# Mutating a minibinder against a bacterial MerR-family regulator

The binder covers a largely hydrophobic stripe, edged with charged residues, along the C-terminal helix of a bacterial MerR-family transcriptional regulator. It also lies over a patch of basic and aromatic side chains from nearer the target's N-terminus.

Target sequence: MADDPRIPDKQFFRIGEVARLAGVKPHVLRFWETQFRSLKPEKSKSNHRVYGRADVGLVLRIRDLLYDEGFTIAGARRQLGEEVVSEIPAHTREVLQSVRNEVQELLRLVRE

Starting binder, 80 residues: SLSPAGREGEERERLAQIRRVARRIRRLLKKIGSPSANAVLAELEKAMAEARRAAFREFAFYLLLFLKEEERRQRRAENQ

Backbone model:
């Protein structure tokens, strides 16, 4: 991963650079941080994310697994050797449907 | 055509509508209560603090990623 030719020859990267390298928006990287325990970039003193070379290599590997190889997030976790935790809240389906309804309204309101 | 003052009023009203939707989403996410839902709440508070339509657009896409994964988890659990 750290020897990946796609990674520029430097040690530290801001989230915007990593997003550009991976071809995703920064919010996608922030979401992946919540989904992959191995992806834990440091925070600077100014509270900015700082990705090391190993973090960038992992981001590129996650991108390849999800977009090129068609894995789900759970499948990509298994490929990376991460533990999978299952959650089954009984009332979550109704709440998730309500969240879906609200995000559709939000998207309508934020449109240009 | 709208004057600059009229366009400002329309944007202010739209942001008010957005904030109302965001508050409903906050309540719903608190009902879920999972670690990933708490991360979504943090992203929502960031958008609320920036208080700009573009910030809420980014949040909406983040929320869609979360929602797609949670719906996938729900389906998998139902098949066990």

The binder's first and third helices follow the stripe, while its second and third meet the patch. All structures and binding changes here are computed predictions, not measurements. Each mutant is made from, and compared with, the best design so far, called the reference. Mutations are always in the binder.

## Q17→V and I18→V

Q: Would you expect these first-helix mutations to loosen the binder's hold on the target?

A: No, the predicted hold is about the same. V17 still meets target L109, and V18 keeps target L106, L109 and V110, so valine appears large enough here. The starting design remains the reference.

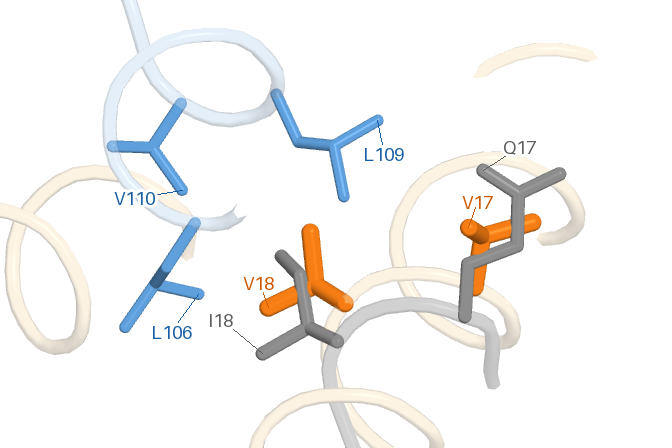
Q17→V and I18→V beside target L106, L109 and V110, with old side chains gray, new ones orange and target residues blue. Each close-up shows one of several predicted models, with close polar atoms joined by dashes; the text counts only contacts that most of the models share.

## K31→S and Y62→W

Q: Is this pair tolerated without loss of affinity?

A: Yes, with predicted affinity essentially unchanged. In the first helix, S31 only grazes target V95, where lysine packed. In the third, W62 leaves target H27, R30 and F31 for F12 as the binder shifts, so the new placement may offset the losses. Neither mutation is kept.

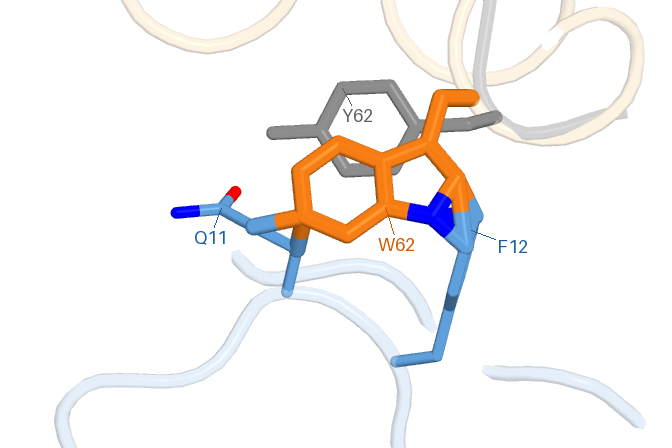
Y62→W near target Q11 and F12, with the old binder laid onto the new pose.

## L28→V and R73→F

Q: Does binding survive these mutations intact?

A: Yes, in the model. The shorter V28 keeps target V99 but loses V95 and S98. F73 trades a hydrogen bond to target Q35, and possible repulsion from R77, for packing against target E87, I88 and P89. The reference stays.

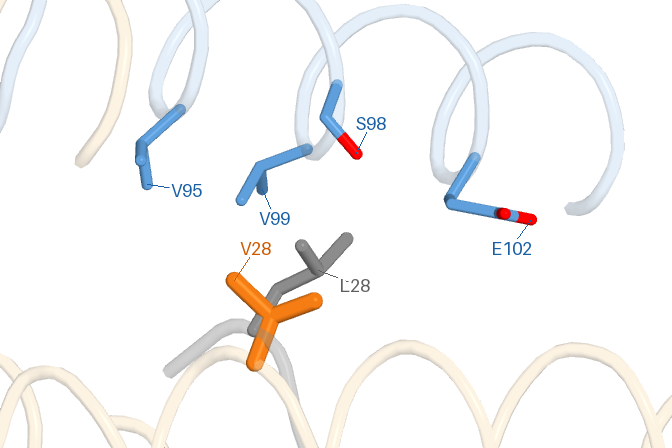
L28→V beside target V95, S98, V99 and E102.

## I18→V and K31→Y

Q: Should these first-helix changes loosen the hold?

A: No, the computed hold is much the same. The binder shifts, with V18 losing target L106 while keeping L109 and V110. Y31 retains target V95 and also reaches E87. Neither change carries forward.

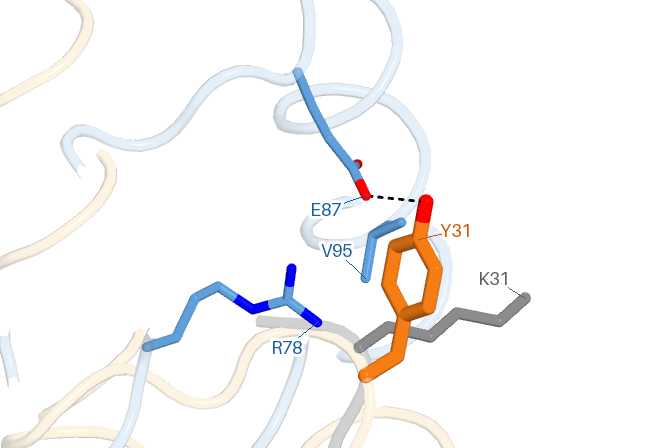
K31→Y near target R78, E87 and V95, with the old binder laid onto the new pose.

## K46→E and Q74→L

Q: Can the binder take both without losing affinity?

A: Yes, predicted affinity stays level. In the second helix, E46 removes a positive charge near target R30 but finds no firm partner. In the third, L74 rests against target R93 as glutamine did. The reference is unchanged.

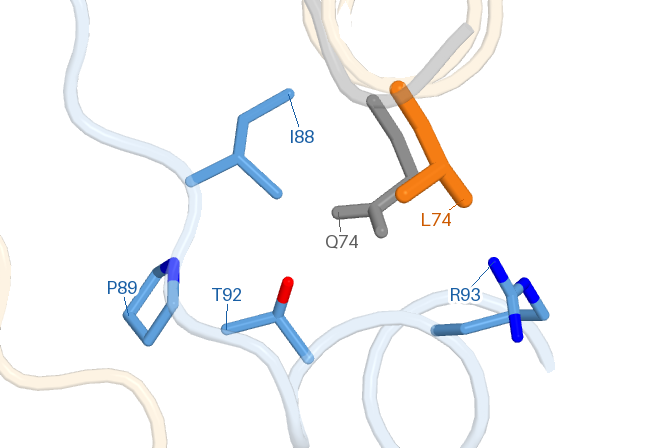
Q74→L beside target I88, P89, T92 and R93.

## L64→Q and L65→R

Q: Does binding survive these polar replacements in the third helix?

A: Yes, it is predicted to remain about the same. Q64 keeps target L107 but loses V103, R65 gives up target V28 and F31, and the binder shifts. The contacts do not explain why this costs so little. Both leucines stay in the reference.

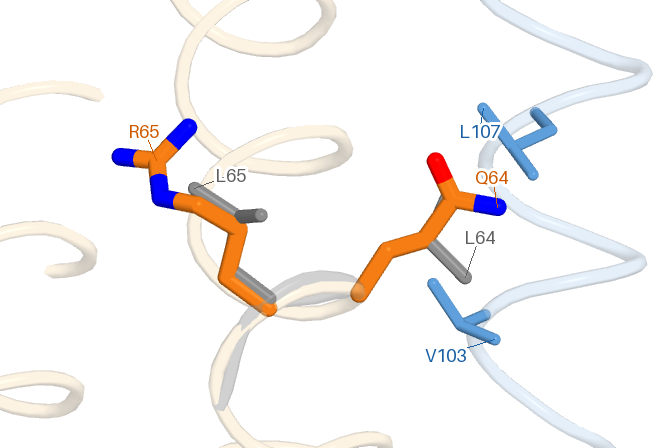
L64→Q and L65→R with target V103 and L107, the old binder laid onto the new pose.

## L64→E and Q74→L

Q: Would you expect this pair to loosen the hold?

A: No, the modelled hold hardly changes. E64 exchanges packing against target V103 and L107 for a salt bridge with R100, while L74 touches target L96 as well as R93. Gains and losses may cancel, and the mutant is set aside.

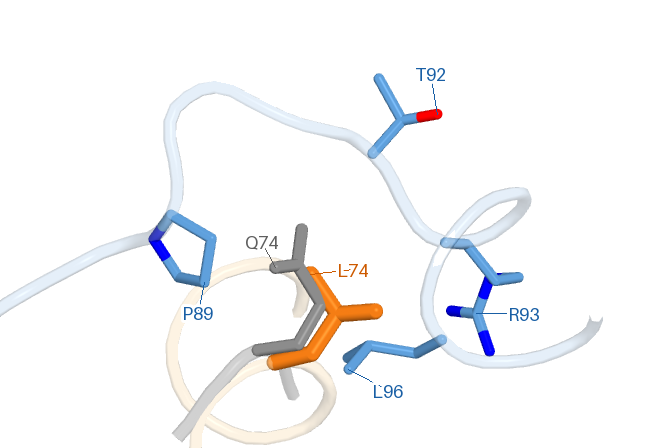
Q74→L beside target P89, T92, R93 and L96.

## F61→E and Q74→L

Q: Are these third-helix mutations tolerated without loss of affinity?

A: Yes, and predicted affinity even improves. F61 lay against target H27 and L107, whereas E61 forms a salt bridge with target K25 and both touches and hydrogen-bonds to H27. L74 again adds target L96. Earlier mutants carrying Q74→L were neutral, which suggests that glutamate suits this basic patch, although neither mutation is tested alone. This mutant becomes the reference.

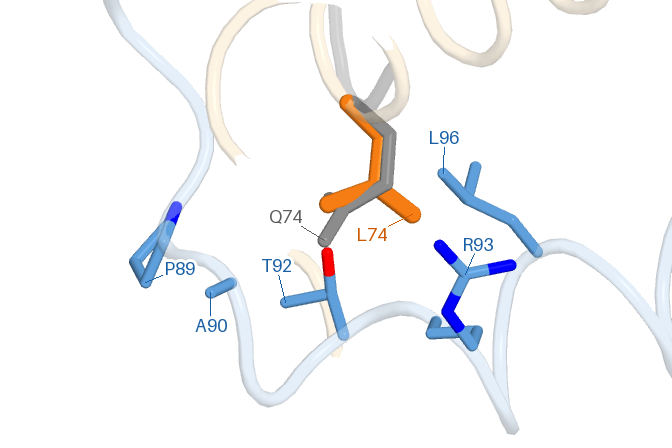
Q74→L beside target P89, A90, T92, R93 and L96.

## A60→G and E78→R

Q: Does binding come through these third-helix changes intact?

A: No, it is predicted to weaken. Glycine lacks the methyl group that sat against target L106 and L107, and it generally destabilizes helices. R78 replaces a salt bridge to target R93 with a like charge. Either could be responsible, and both are dropped.

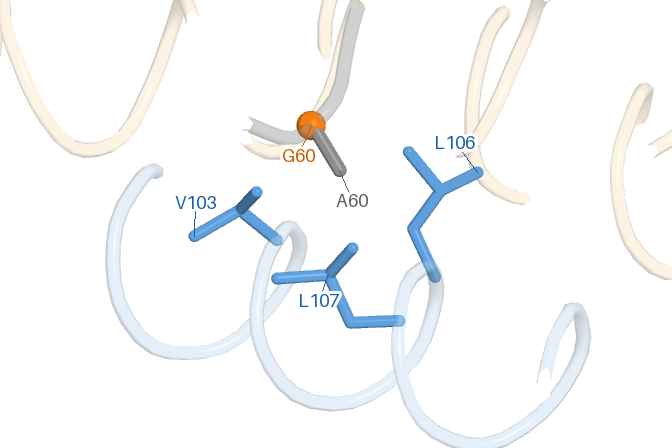
A60→G beside target V103, L106 and L107.

## R14→I and E58→Q

Q: Would these mutations loosen the binder's grip?

A: Yes, the predicted grip loosens. In the first helix, R14 hydrogen-bonds to the backbone of target L109 and R111, which an isoleucine side chain cannot do. Binder position 58 only brushes target H27 before and after, so losing the arginine seems the likelier cause. The reference stays.

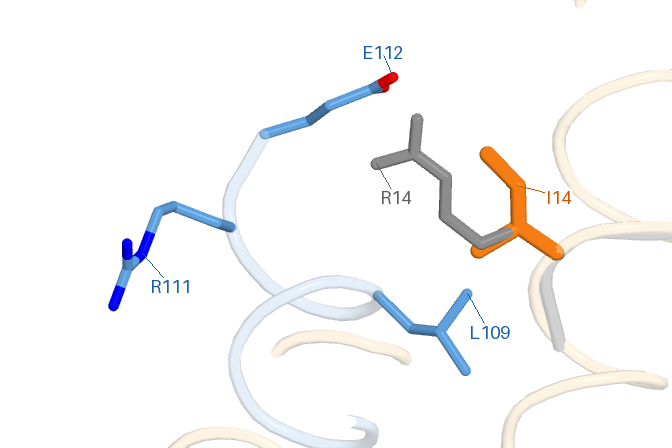
R14→I beside target L109, R111 and E112.

## R53→M and E61→K

Q: Is this third-helix pair tolerated without loss of affinity?

A: No, predicted affinity falls. M53 still touches target V110 but loses the hydrogen bond to the backbone of R111. K61 stays against target H27 without glutamate's hydrogen bond or its salt bridge to target K25. Either polar loss may matter, and neither mutation is kept.

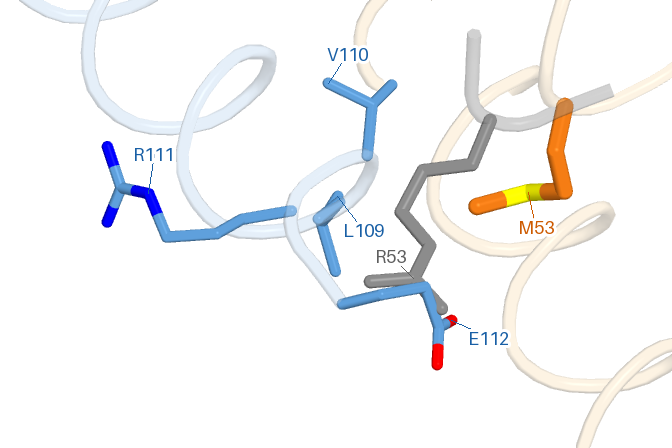
R53→M beside target L109, V110, R111 and E112.

## A39→L and E61→L

Q: Does binding survive these two leucines intact?

A: No, it weakens in the model. In the second helix, L39 packs against target T34, which alanine only skimmed. L61 touches target H27 but cannot make glutamate's polar bonds to it or to K25. This again hints that E61 is valuable, and the reference stands.

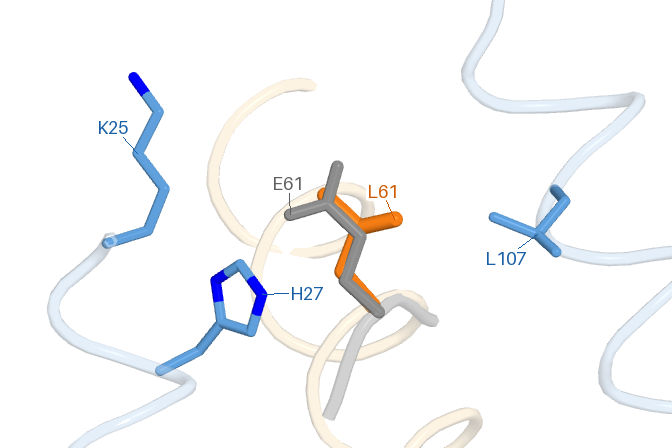
E61→L beside target K25, H27 and L107.

## Q17→F and R72→Y

Q: Would you expect these aromatic side chains to loosen the hold?

A: No, the predicted hold is about equal. F17 meets target L109 as glutamine did, and Y72, like the arginine it replaces, scarcely reaches target A74. Neither ring finds a firm new partner, and neither is carried forward.

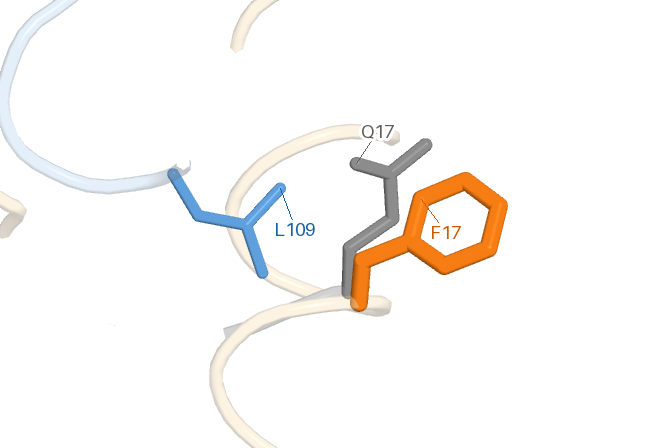
Q17→F beside target L109.

## E69→D and L74→A

Q: Are these shorter third-helix side chains tolerated without loss of affinity?

A: No, computed affinity drops. D69 largely withdraws from target I73, and A74 gives up leucine's packing against target R93 and L96. Reach probably matters at one or both positions. The reference is retained.

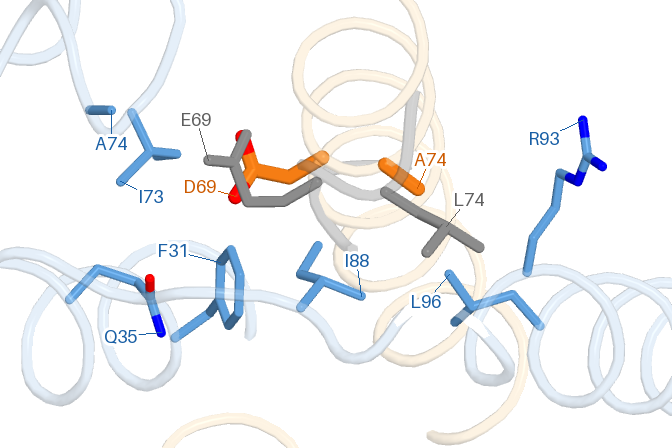
E69→D and L74→A with target residues including Q35, I73, R93 and L96.

## L65→Y and R73→K

Q: Does binding remain intact with this pair?

A: No, predicted binding weakens. Y65 adds target H27 to V28 and F31, and K73 swaps a hydrogen bond to target Q35 for a salt bridge with E87. However, binder L64 and L67 lose target V103, and L64 also loses target L107. The bulkier tyrosine may disturb its neighbours, though the cause is not isolated. Both mutations are dropped.

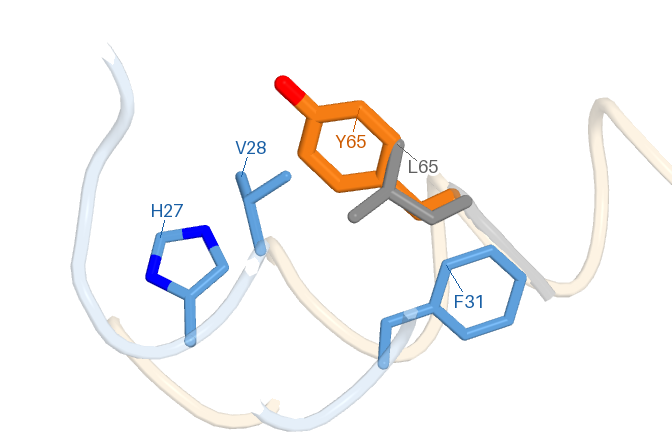
L65→Y beside target H27, V28 and F31.

## I32→A and S36→T

Q: Would you expect these mutations, flanking the loop between the first two helices, to loosen the hold?

A: No, the predicted hold becomes much tighter. A32 gives up target V95, and both it and T36 merely brush target H91, while S36 had no steady partner. The gains lie elsewhere: binder S34 hydrogen-bonds to target H91, binder F66 packs against that histidine, and binder L67 reaches target L96. The pair may let the target's loop settle against the binder. This mutant becomes the reference.

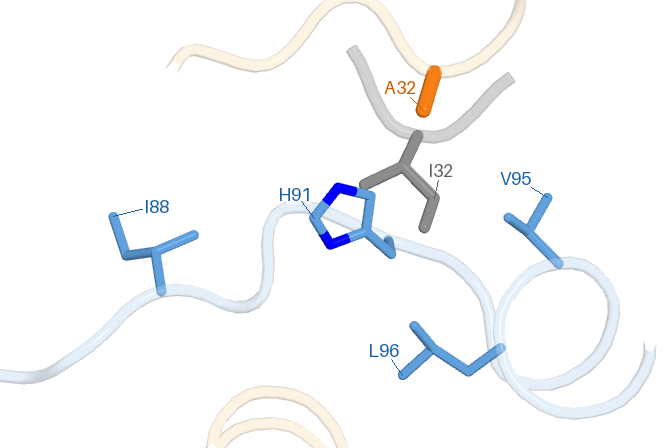
I32→A beside target I88, H91, V95 and L96.

## L28→K and L64→F

Q: Are these replacements tolerated without loss of affinity?

A: No, predicted affinity declines. K28 keeps target V99, hydrogen-bonds to the backbone of S98 and adds a salt bridge with E102. F64 retains target V103 and L107. Elsewhere, binder S34 loses its bond to target H91 and binder L63 leaves target V99, which may outweigh the gains. The reference stays.

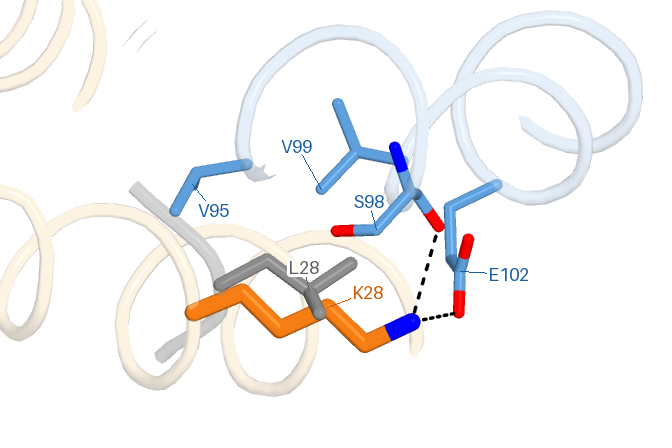
L28→K beside target V95, S98, V99 and E102.

## The resulting design

The best design carries I32→A, S36→T, F61→E and Q74→L, and is predicted to bind far better than the starting binder.

Final sequence: SLSPAGREGEERERLAQIRRVARRIRRLLKKAGSPTANAVLAELEKAMAEARRAAFREFAEYLLLFLKEEERRLRRAENQ

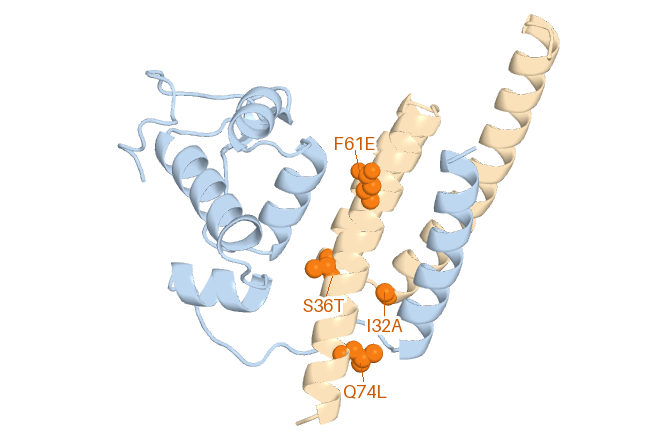
The final complex, with the target pale blue, the binder pale orange and the side chains that differ from the start as orange spheres.

## What this target wants from a binder

The predictions favor a hydrophobic face, with binder I18, L28, A60, L63, L64 and L67 along the target helix from L96 to V110, and L74 reaching target P89 and R93. Parts of that face are forgiving, since mutants with valine at 18 or 28, or a polar residue at 64, fare about the same.

Around it, they favor matched polar groups: binder E61 for target K25 and H27, binder E78 for target R93, and binder R14 and R53 for the target's C-terminal backbone. Binder A32 and T36 together bring the largest predicted gain, apparently by helping other residues engage target H91.

Judging from paired mutations, the predictions disfavor removing those polar partners, trimming binder positions 60, 69 or 74, and combining Y65 with K73 or K28 with F64. New contacts at a mutated position can come with losses elsewhere in the interface.